# A nanobody against Mesomycoplasma single-stranded DNA-binding protein

The nanobody covered a stretch of β-strands and adjoining loops on the single-stranded DNA-binding protein of Mesomycoplasma, a surface that mixes aromatic and charged side chains. All structures and changes in binding were computed, and none was checked by experiment.

Target sequence: MLNKTFVIGEIVSNITTGQTGPSNLTFARFKIEVKNKNNQKPTNFFVIGFGSKTKIANEVTVGDLVFIQGQVGLSSFQNEKQERIFYQEIKIEDYQIISKKPAKIEHPSQLKTHIEIDKQQQNKIFHEIFPDFE

Starting nanobody: EVQLVESGGGLVQPGGSLRLSCAASGFTISSYSMSWVRQAPGKGLEWIGRINTGGGTKYNPSLESLVTISRDNSKNTLYLQMNSLRAEDTATYYCARDVGDEDWPAPTYDYWGQGTTVTVSS

Backbone model:
Amino acid sequence: MLNKTFVIGEIVSNITTGQTGPSNLTFARFKIEVKNKNNQKPTNFFVIGFGSKTKIANEVTVGDLVFIQGQVGLSSFQNEKQERIFYQEIKIEDYQIISKKPAKIEHPSQLKTHIEIDKQQQNKIFHEIFPDFE
Amino acid sequence: EVQLVESGGGLVQPGGSLRLSCAASGFTISSYSMSWVRQAPGKGLEWIGRINTGGGTKYNPSLESLVTISRDNSKNTLYLQMNSLRAEDTATYYCARDVGDEDWPAPTYDYWGQGTTVTVSS
């Protein structure tokens, strides 16, 4: 059986770290947005990393473009009305930072360079995953 | 360094009352939402209630008539008052700091206490 998901998207939330319980596994989590073609609404994904994958919280911030490899899982919690709420999330197995949004754009060429690097890195990752595709 | 230390647990008879304390250090307790959560032996975590930064409270509906959350900002301490205790209220009780994440469906806690154990037995 196979459960694998590959997503390239922009971080559109703060990266939140926390603990699942009093002595339990640490996590880092955030939301990414994938822009769809031709005016379709973007698709948002909840992304969570456990243990060693929490290092991503020290490496990225909102606006960064990231490549996530992982598994889609179903998570749940009980809300304040004691209703069980289910939501899907991508559990990080591996990630790459494709491009960093400049903290401050002091020159217009910095923005253009950032955009061009994003496209190059996306193409590079595509060929790493699909090496026979031309 | 953020720390949360629960105290006040122990053995209590059914029908009794108990007040738990959660002493906070490394931050100002009124600057965060704070929750009480419990775990009965062999069970998962059960949310009891929350006090927000403005002092407003919300409770698990199944426990609402039995519990009251308060805090004393001068002592930097959170309290859980429990009344009419039953055997099923036997659990380890934790306080947790709620960091609030509007972008995420589930609640987010960044620090937990070590817990205090309450045993309800005759």

Residues are numbered sequentially along each chain and belong to the binder unless assigned to the target. At the start, CDR3 lay across target F27, R29, F46, F77 and Y87. CDR2 and the framework met target E80 and Q82, and the framework also touched target P22. Each round began from the baseline, the best design so far.

## Round 1: N52D

N52, in CDR2, had no stable contact with the target. Its replacement was predicted to be neutral, and the baseline stayed. Aspartate made no stable contact either, which probably explains why the added charge mattered little.

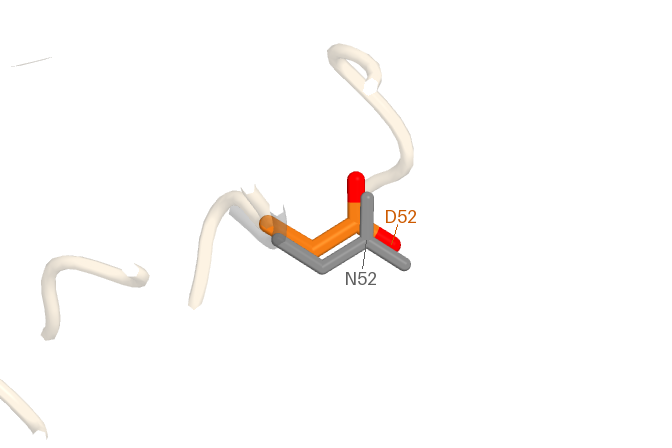
N52D, with the old side chain gray and the new one orange; target residues, otherwise blue, are too distant to appear. Each close-up shows one of several predicted models, with close polar atoms joined by dashes; the discussion ignores those that don't recur across predictions.

## Round 2: M34I/N52D/W104F

M34 in CDR1 and N52 lacked lasting contacts, while W104 in CDR3 lay against target R29, F30, F46 and Y87 and hydrogen-bonded to the last. Predicted binding improved, and all three substitutions entered the baseline.

F104 exchanged target Y87 for S13 and kept its other neighbours, while I34 and D52 stayed out of contact. The smaller ring may have fitted better, but its share of the gain was not isolated.

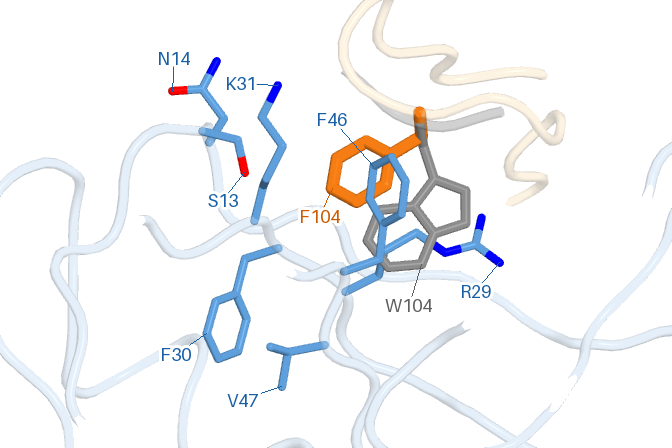
W104F among target S13, R29, F30 and F46.

## Round 3: F104Y

F104 rested on target S13, R29, F30 and F46. Adding a hydroxyl was predicted to be beneficial, and tyrosine was carried forward.

Y104 touched target R29, F30, F46, Y87 and E89, hydrogen-bonding to E89 and the target V47 backbone. Elsewhere, D101 gained hydrogen bonds to target N14, and T108 left target T16. Tyrosine apparently suited this site by combining aromatic packing with a polar tip.

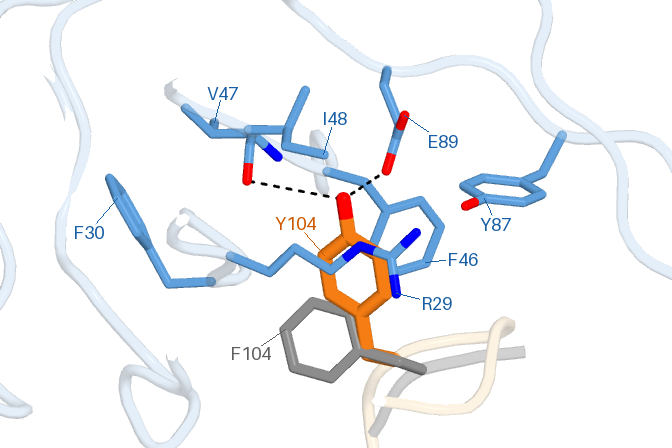
F104Y with target R29, F46, V47, Y87 and E89.

## Round 4: K58D/P105E/D110Y

K58 in CDR2 formed a salt bridge with target E80. In CDR3, P105 sat against target F46, F77 and Y87, and D110 grazed target T17, G18 and Q19. The combination was predicted to be very harmful and was dropped.

The variant could not be placed reliably, so its contacts are unknown. Plausible causes were repulsion between D58 and target E80, and the cost of putting a charged glutamate among aromatic rings.

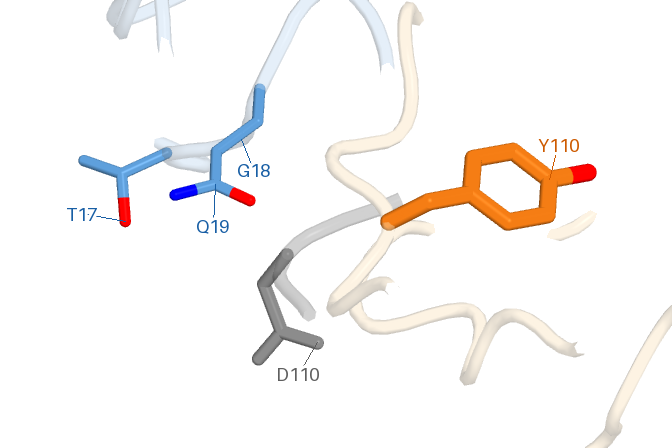
D110Y near target T17, G18 and Q19, with the variant superimposed on the baseline pose.

## Round 5: G56S/D98A/A106P

G56 in CDR2 and D98 in CDR3 made no consistent contact, whereas A106 touched target F77 and Y87. Predicted binding was essentially unchanged, so the baseline stood.

P106 kept those neighbours and added target R29, while S56 and A98 stayed off the interface. T108 regained target T16, but D101 lost a hydrogen bond to target N14 and Y104 lost target Y87. These shifts may have cancelled out.

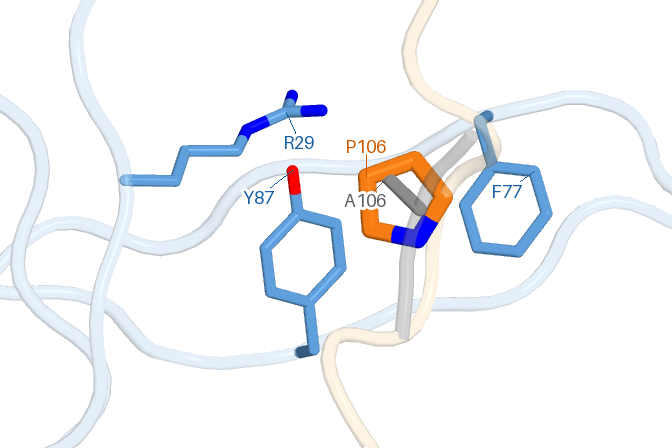
A106P beside target R29, F77 and Y87.

## Round 6: T108A

T108 in CDR3 touched target F27 and hydrogen-bonded to target R29. Alanine was predicted to improve binding and joined the baseline.

A108 still met target F27, while target R29 now bonded to the A106 backbone and D103 reached target S13. Hydrogen bonds from D101 to target N14 and from Y104 to the target V47 backbone disappeared. A small side chain without a hydroxyl may have let the loop backbone settle against the arginine.

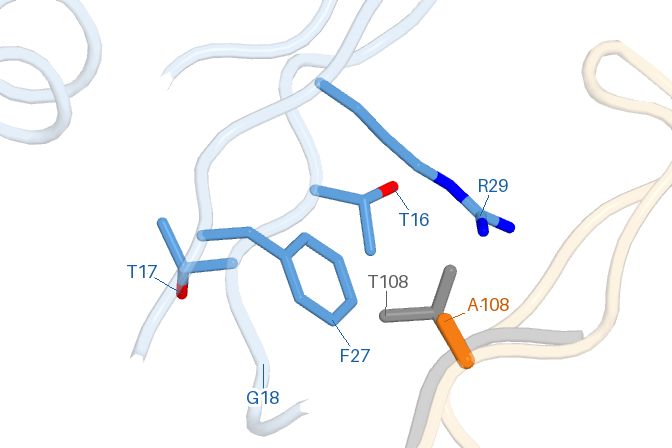
T108A with target T16, F27 and R29.

## Round 7: R50H/Y59S/D103N

In CDR2, R50 formed a salt bridge with target E80, which Y59 only brushed. D103 in CDR3 touched target S13 and paired with target K31. Together the substitutions were predicted to impair binding, and none was kept.

H50 scarcely reached target E80, S59 made no stable contact, and N103 held target K31 through a hydrogen bond. Losing the original charge pairs probably outweighed the gains, which included a salt bridge from K58 to target E80.

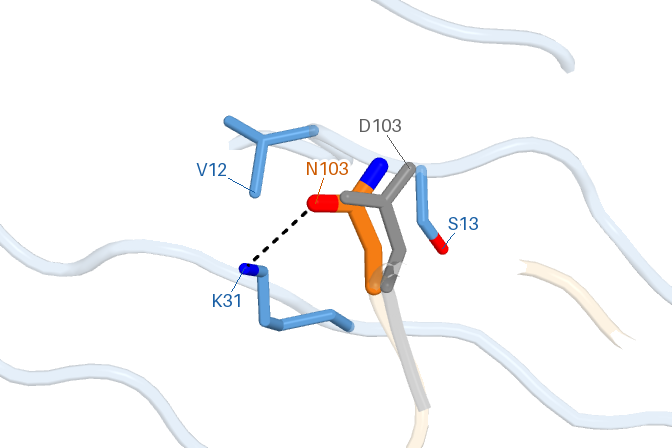
D103N near target V12, S13 and K31.

## Round 8: Y59S/Y104F/Y109F

Y59 lightly touched target E80, Y104 hydrogen-bonded to target E89 from its aromatic site, and Y109 in CDR3 paired backbone to backbone with target Q19. Predicted binding was reduced, leaving the baseline in place.

F109 preserved the backbone bond, and S59 had no lasting partner. F104 still packed but lost target Y87 and E89. In light of round 3, the missing hydroxyl at 104 was a likely contributor.

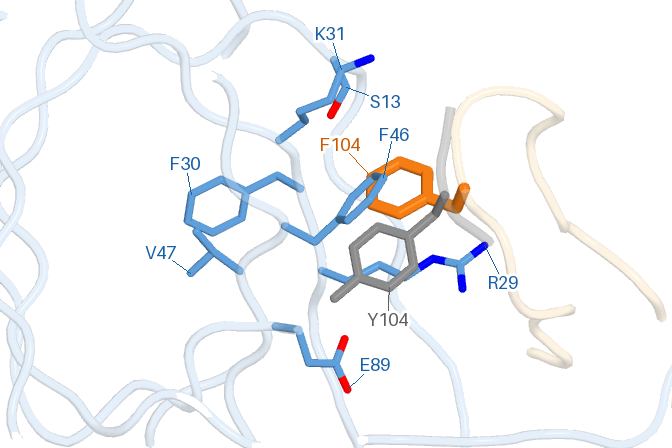
Y104F with target R29, F30, K31, F46 and E89.

## Round 9: V99W/D103N/Y104N

V99 in CDR3 skimmed target T16 and T17, D103 paired with target K31, and Y104 engaged target R29, F30, F46, Y87 and E89. This set was predicted to be strongly deleterious and was discarded.

No dependable model of the complex emerged. Removing both a packed ring and a charge pair could account for the loss, as could crowding by the tryptophan.

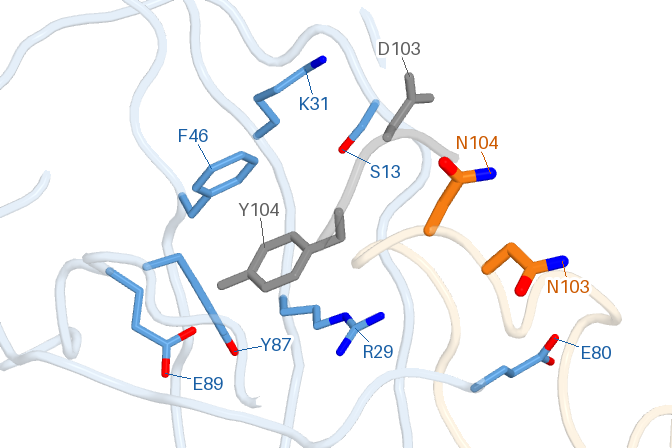
Y104N and D103N near target K31, F46, Y87 and E89, with the variant overlaid on the baseline pose.

## Round 10: D103I/A108S/Y109Q

D103 contacted target S13 and K31, A108 met target F27, and the Y109 backbone bonded to target Q19. Predicted binding was sharply reduced, and the baseline was retained.

I103 kept its neighbours but could not form a salt bridge. S108 hydrogen-bonded to target R29, as threonine had, and Q109 kept the backbone bond. D101 gained a salt bridge to target R29. The lost charge at 103 and the restored hydroxyl at 108 were both possible causes.

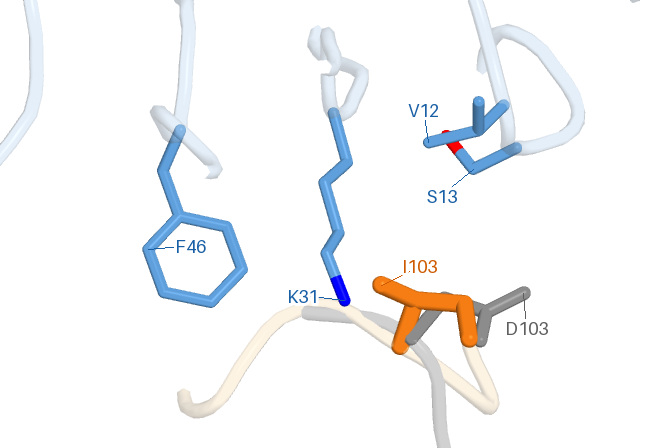
D103I beside target S13, K31 and F46.

## Round 11: G100H/Y104F/A106P

G100 in CDR3 grazed target R29, Y104 bonded to target E89, and A106 contacted target R29, F77 and Y87. The three were predicted to impair binding severely and were not adopted.

H100 and P106 reproduced the old contacts, but F104 lost target Y87 and E89, and D103 lost its salt bridge to target K31. Proline had seemed tolerable in round 5, so suspicion fell more on the missing hydroxyl and on replacing a flexible glycine. The contacts did not fully explain the size of the drop.

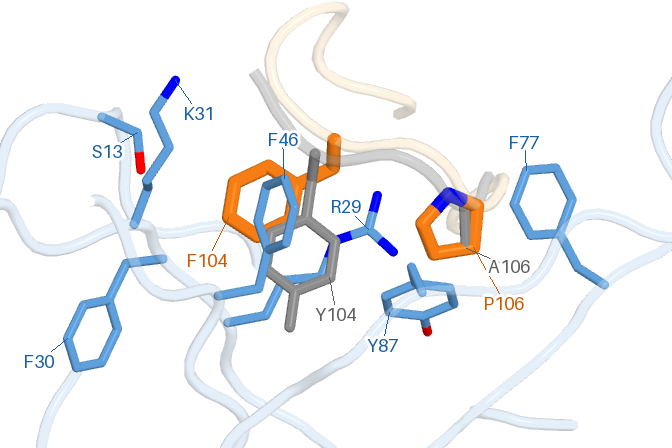
Y104F and A106P with target R29, F46, F77 and Y87.

## Round 12: D101E/A108V/Y109L

D101 in CDR3 made glancing contact with target N14 and T16, A108 touched target F27, and Y109 bonded to the target Q19 backbone. The variant was set aside because predicted binding was greatly reduced.

E101 hydrogen-bonded to target T16, V108 spread across target T16, F27 and R29, and L109 kept the backbone bond. P105, however, lost target F77. Extra bulk at 108 may have displaced the loop, although the three effects could not be separated.

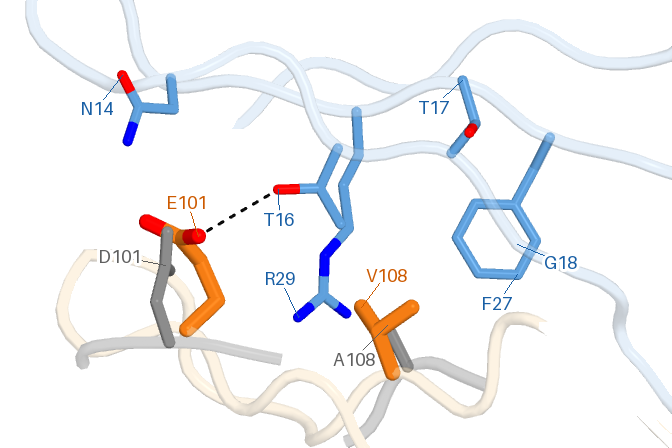
A108V and D101E near target N14, T16, F27 and R29.

## Round 13: Y104L

Y104 lay against target R29, F30, F46 and Y87 and bonded to target E89. Leucine was predicted to be harmful, so tyrosine stayed.

L104 touched target R29, F30, K31 and F46 but missed Y87 and E89. D103 also lost its salt bridge, and P105 lost target F77. Hydrophobicity alone seemed insufficient, and the tyrosine may have helped position its neighbours.

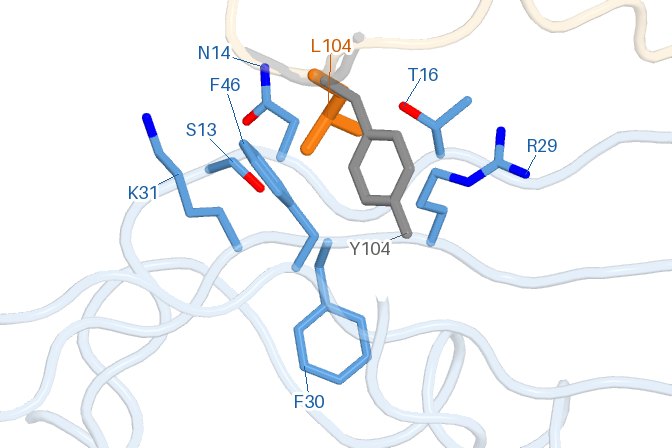
Y104L among target R29, F30, K31 and F46.

## Round 14: Y104F/A106G/A108F

Y104 bonded to target E89, A106 engaged target R29, F77 and Y87, and A108 met target F27. These substitutions were predicted to be highly deleterious and went no further.

F108 reached across target T16, T17, G18, F27 and R29, yet the backbone bonds from 106 and 107 to target R29 vanished. G106 hardly touched target F77, and F104 could not bond to target E89. The large ring's new contacts apparently could not make up for a poorly seated loop.

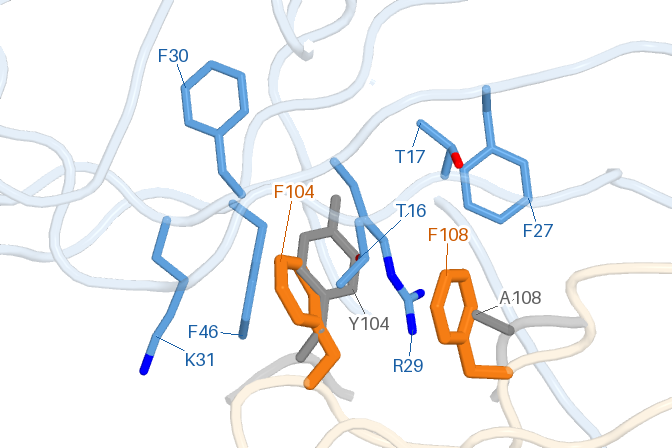
Y104F and A108F with target T16, F27, R29 and F46.

## Round 15: P105W

P105 nestled against target F46, F77 and Y87. On its own, tryptophan was predicted to be very harmful, and proline was retained.

W105 kept only target F46. D103 lost its salt bridge to target K31, and Y104 lost target F30 and Y87. This aromatic patch probably suited proline's compact shape, its backbone rigidity, or both.

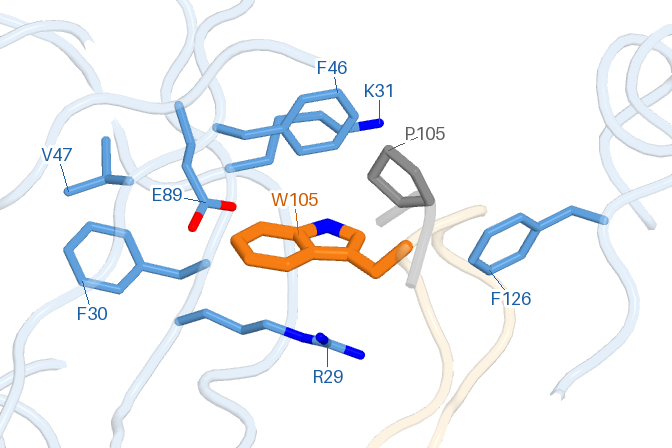
P105W near target R29, F30, F46 and E89, with the baseline binder superimposed on the new pose.

## The resulting design

The best design came from round 6 and carried M34I/N52D/W104Y/T108A. Its predicted binding was greatly improved over the start, and its interface was modelled with confidence.

Final nanobody: EVQLVESGGGLVQPGGSLRLSCAASGFTISSYSISWVRQAPGKGLEWIGRIDTGGGTKYNPSLESLVTISRDNSKNTLYLQMNSLRAEDTATYYCARDVGDEDYPAPAYDYWGQGTTVTVSS

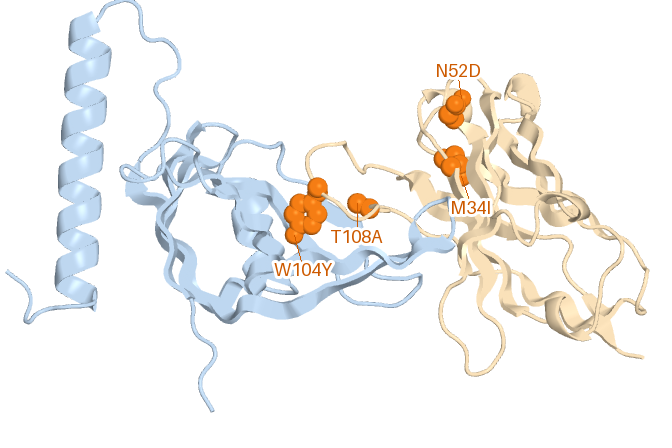
The final complex, with the target pale blue, the binder pale orange and the substituted side chains as orange spheres.

## What this target wants from a binder

The predictions favored an interface carried by CDR3 positions 103 to 109. The clearest preferences, each isolated by a single substitution, were tyrosine at 104 to pack and reach target E89, proline at 105 against the aromatic patch, and alanine at 108 beside target F27. Alanine or proline appeared acceptable at 106. The backbones of 106 and 107 held target R29, and that of 109 held target Q19.

Combined substitutions suggested keeping an acid at 103 for target K31 and arginine at 50 for target E80. They also supported keeping Y109, since every variant replacing it fared worse. Framework L45, W47, N60, Y94 and W112 completed the interface but were never varied.

The predictions disfavored losing the ring or hydroxyl at 104 and placing a bulky residue at 105. Less certainly, they argued against charge at 105, glycine at 106 and anything larger than alanine at 108, even when it added contacts.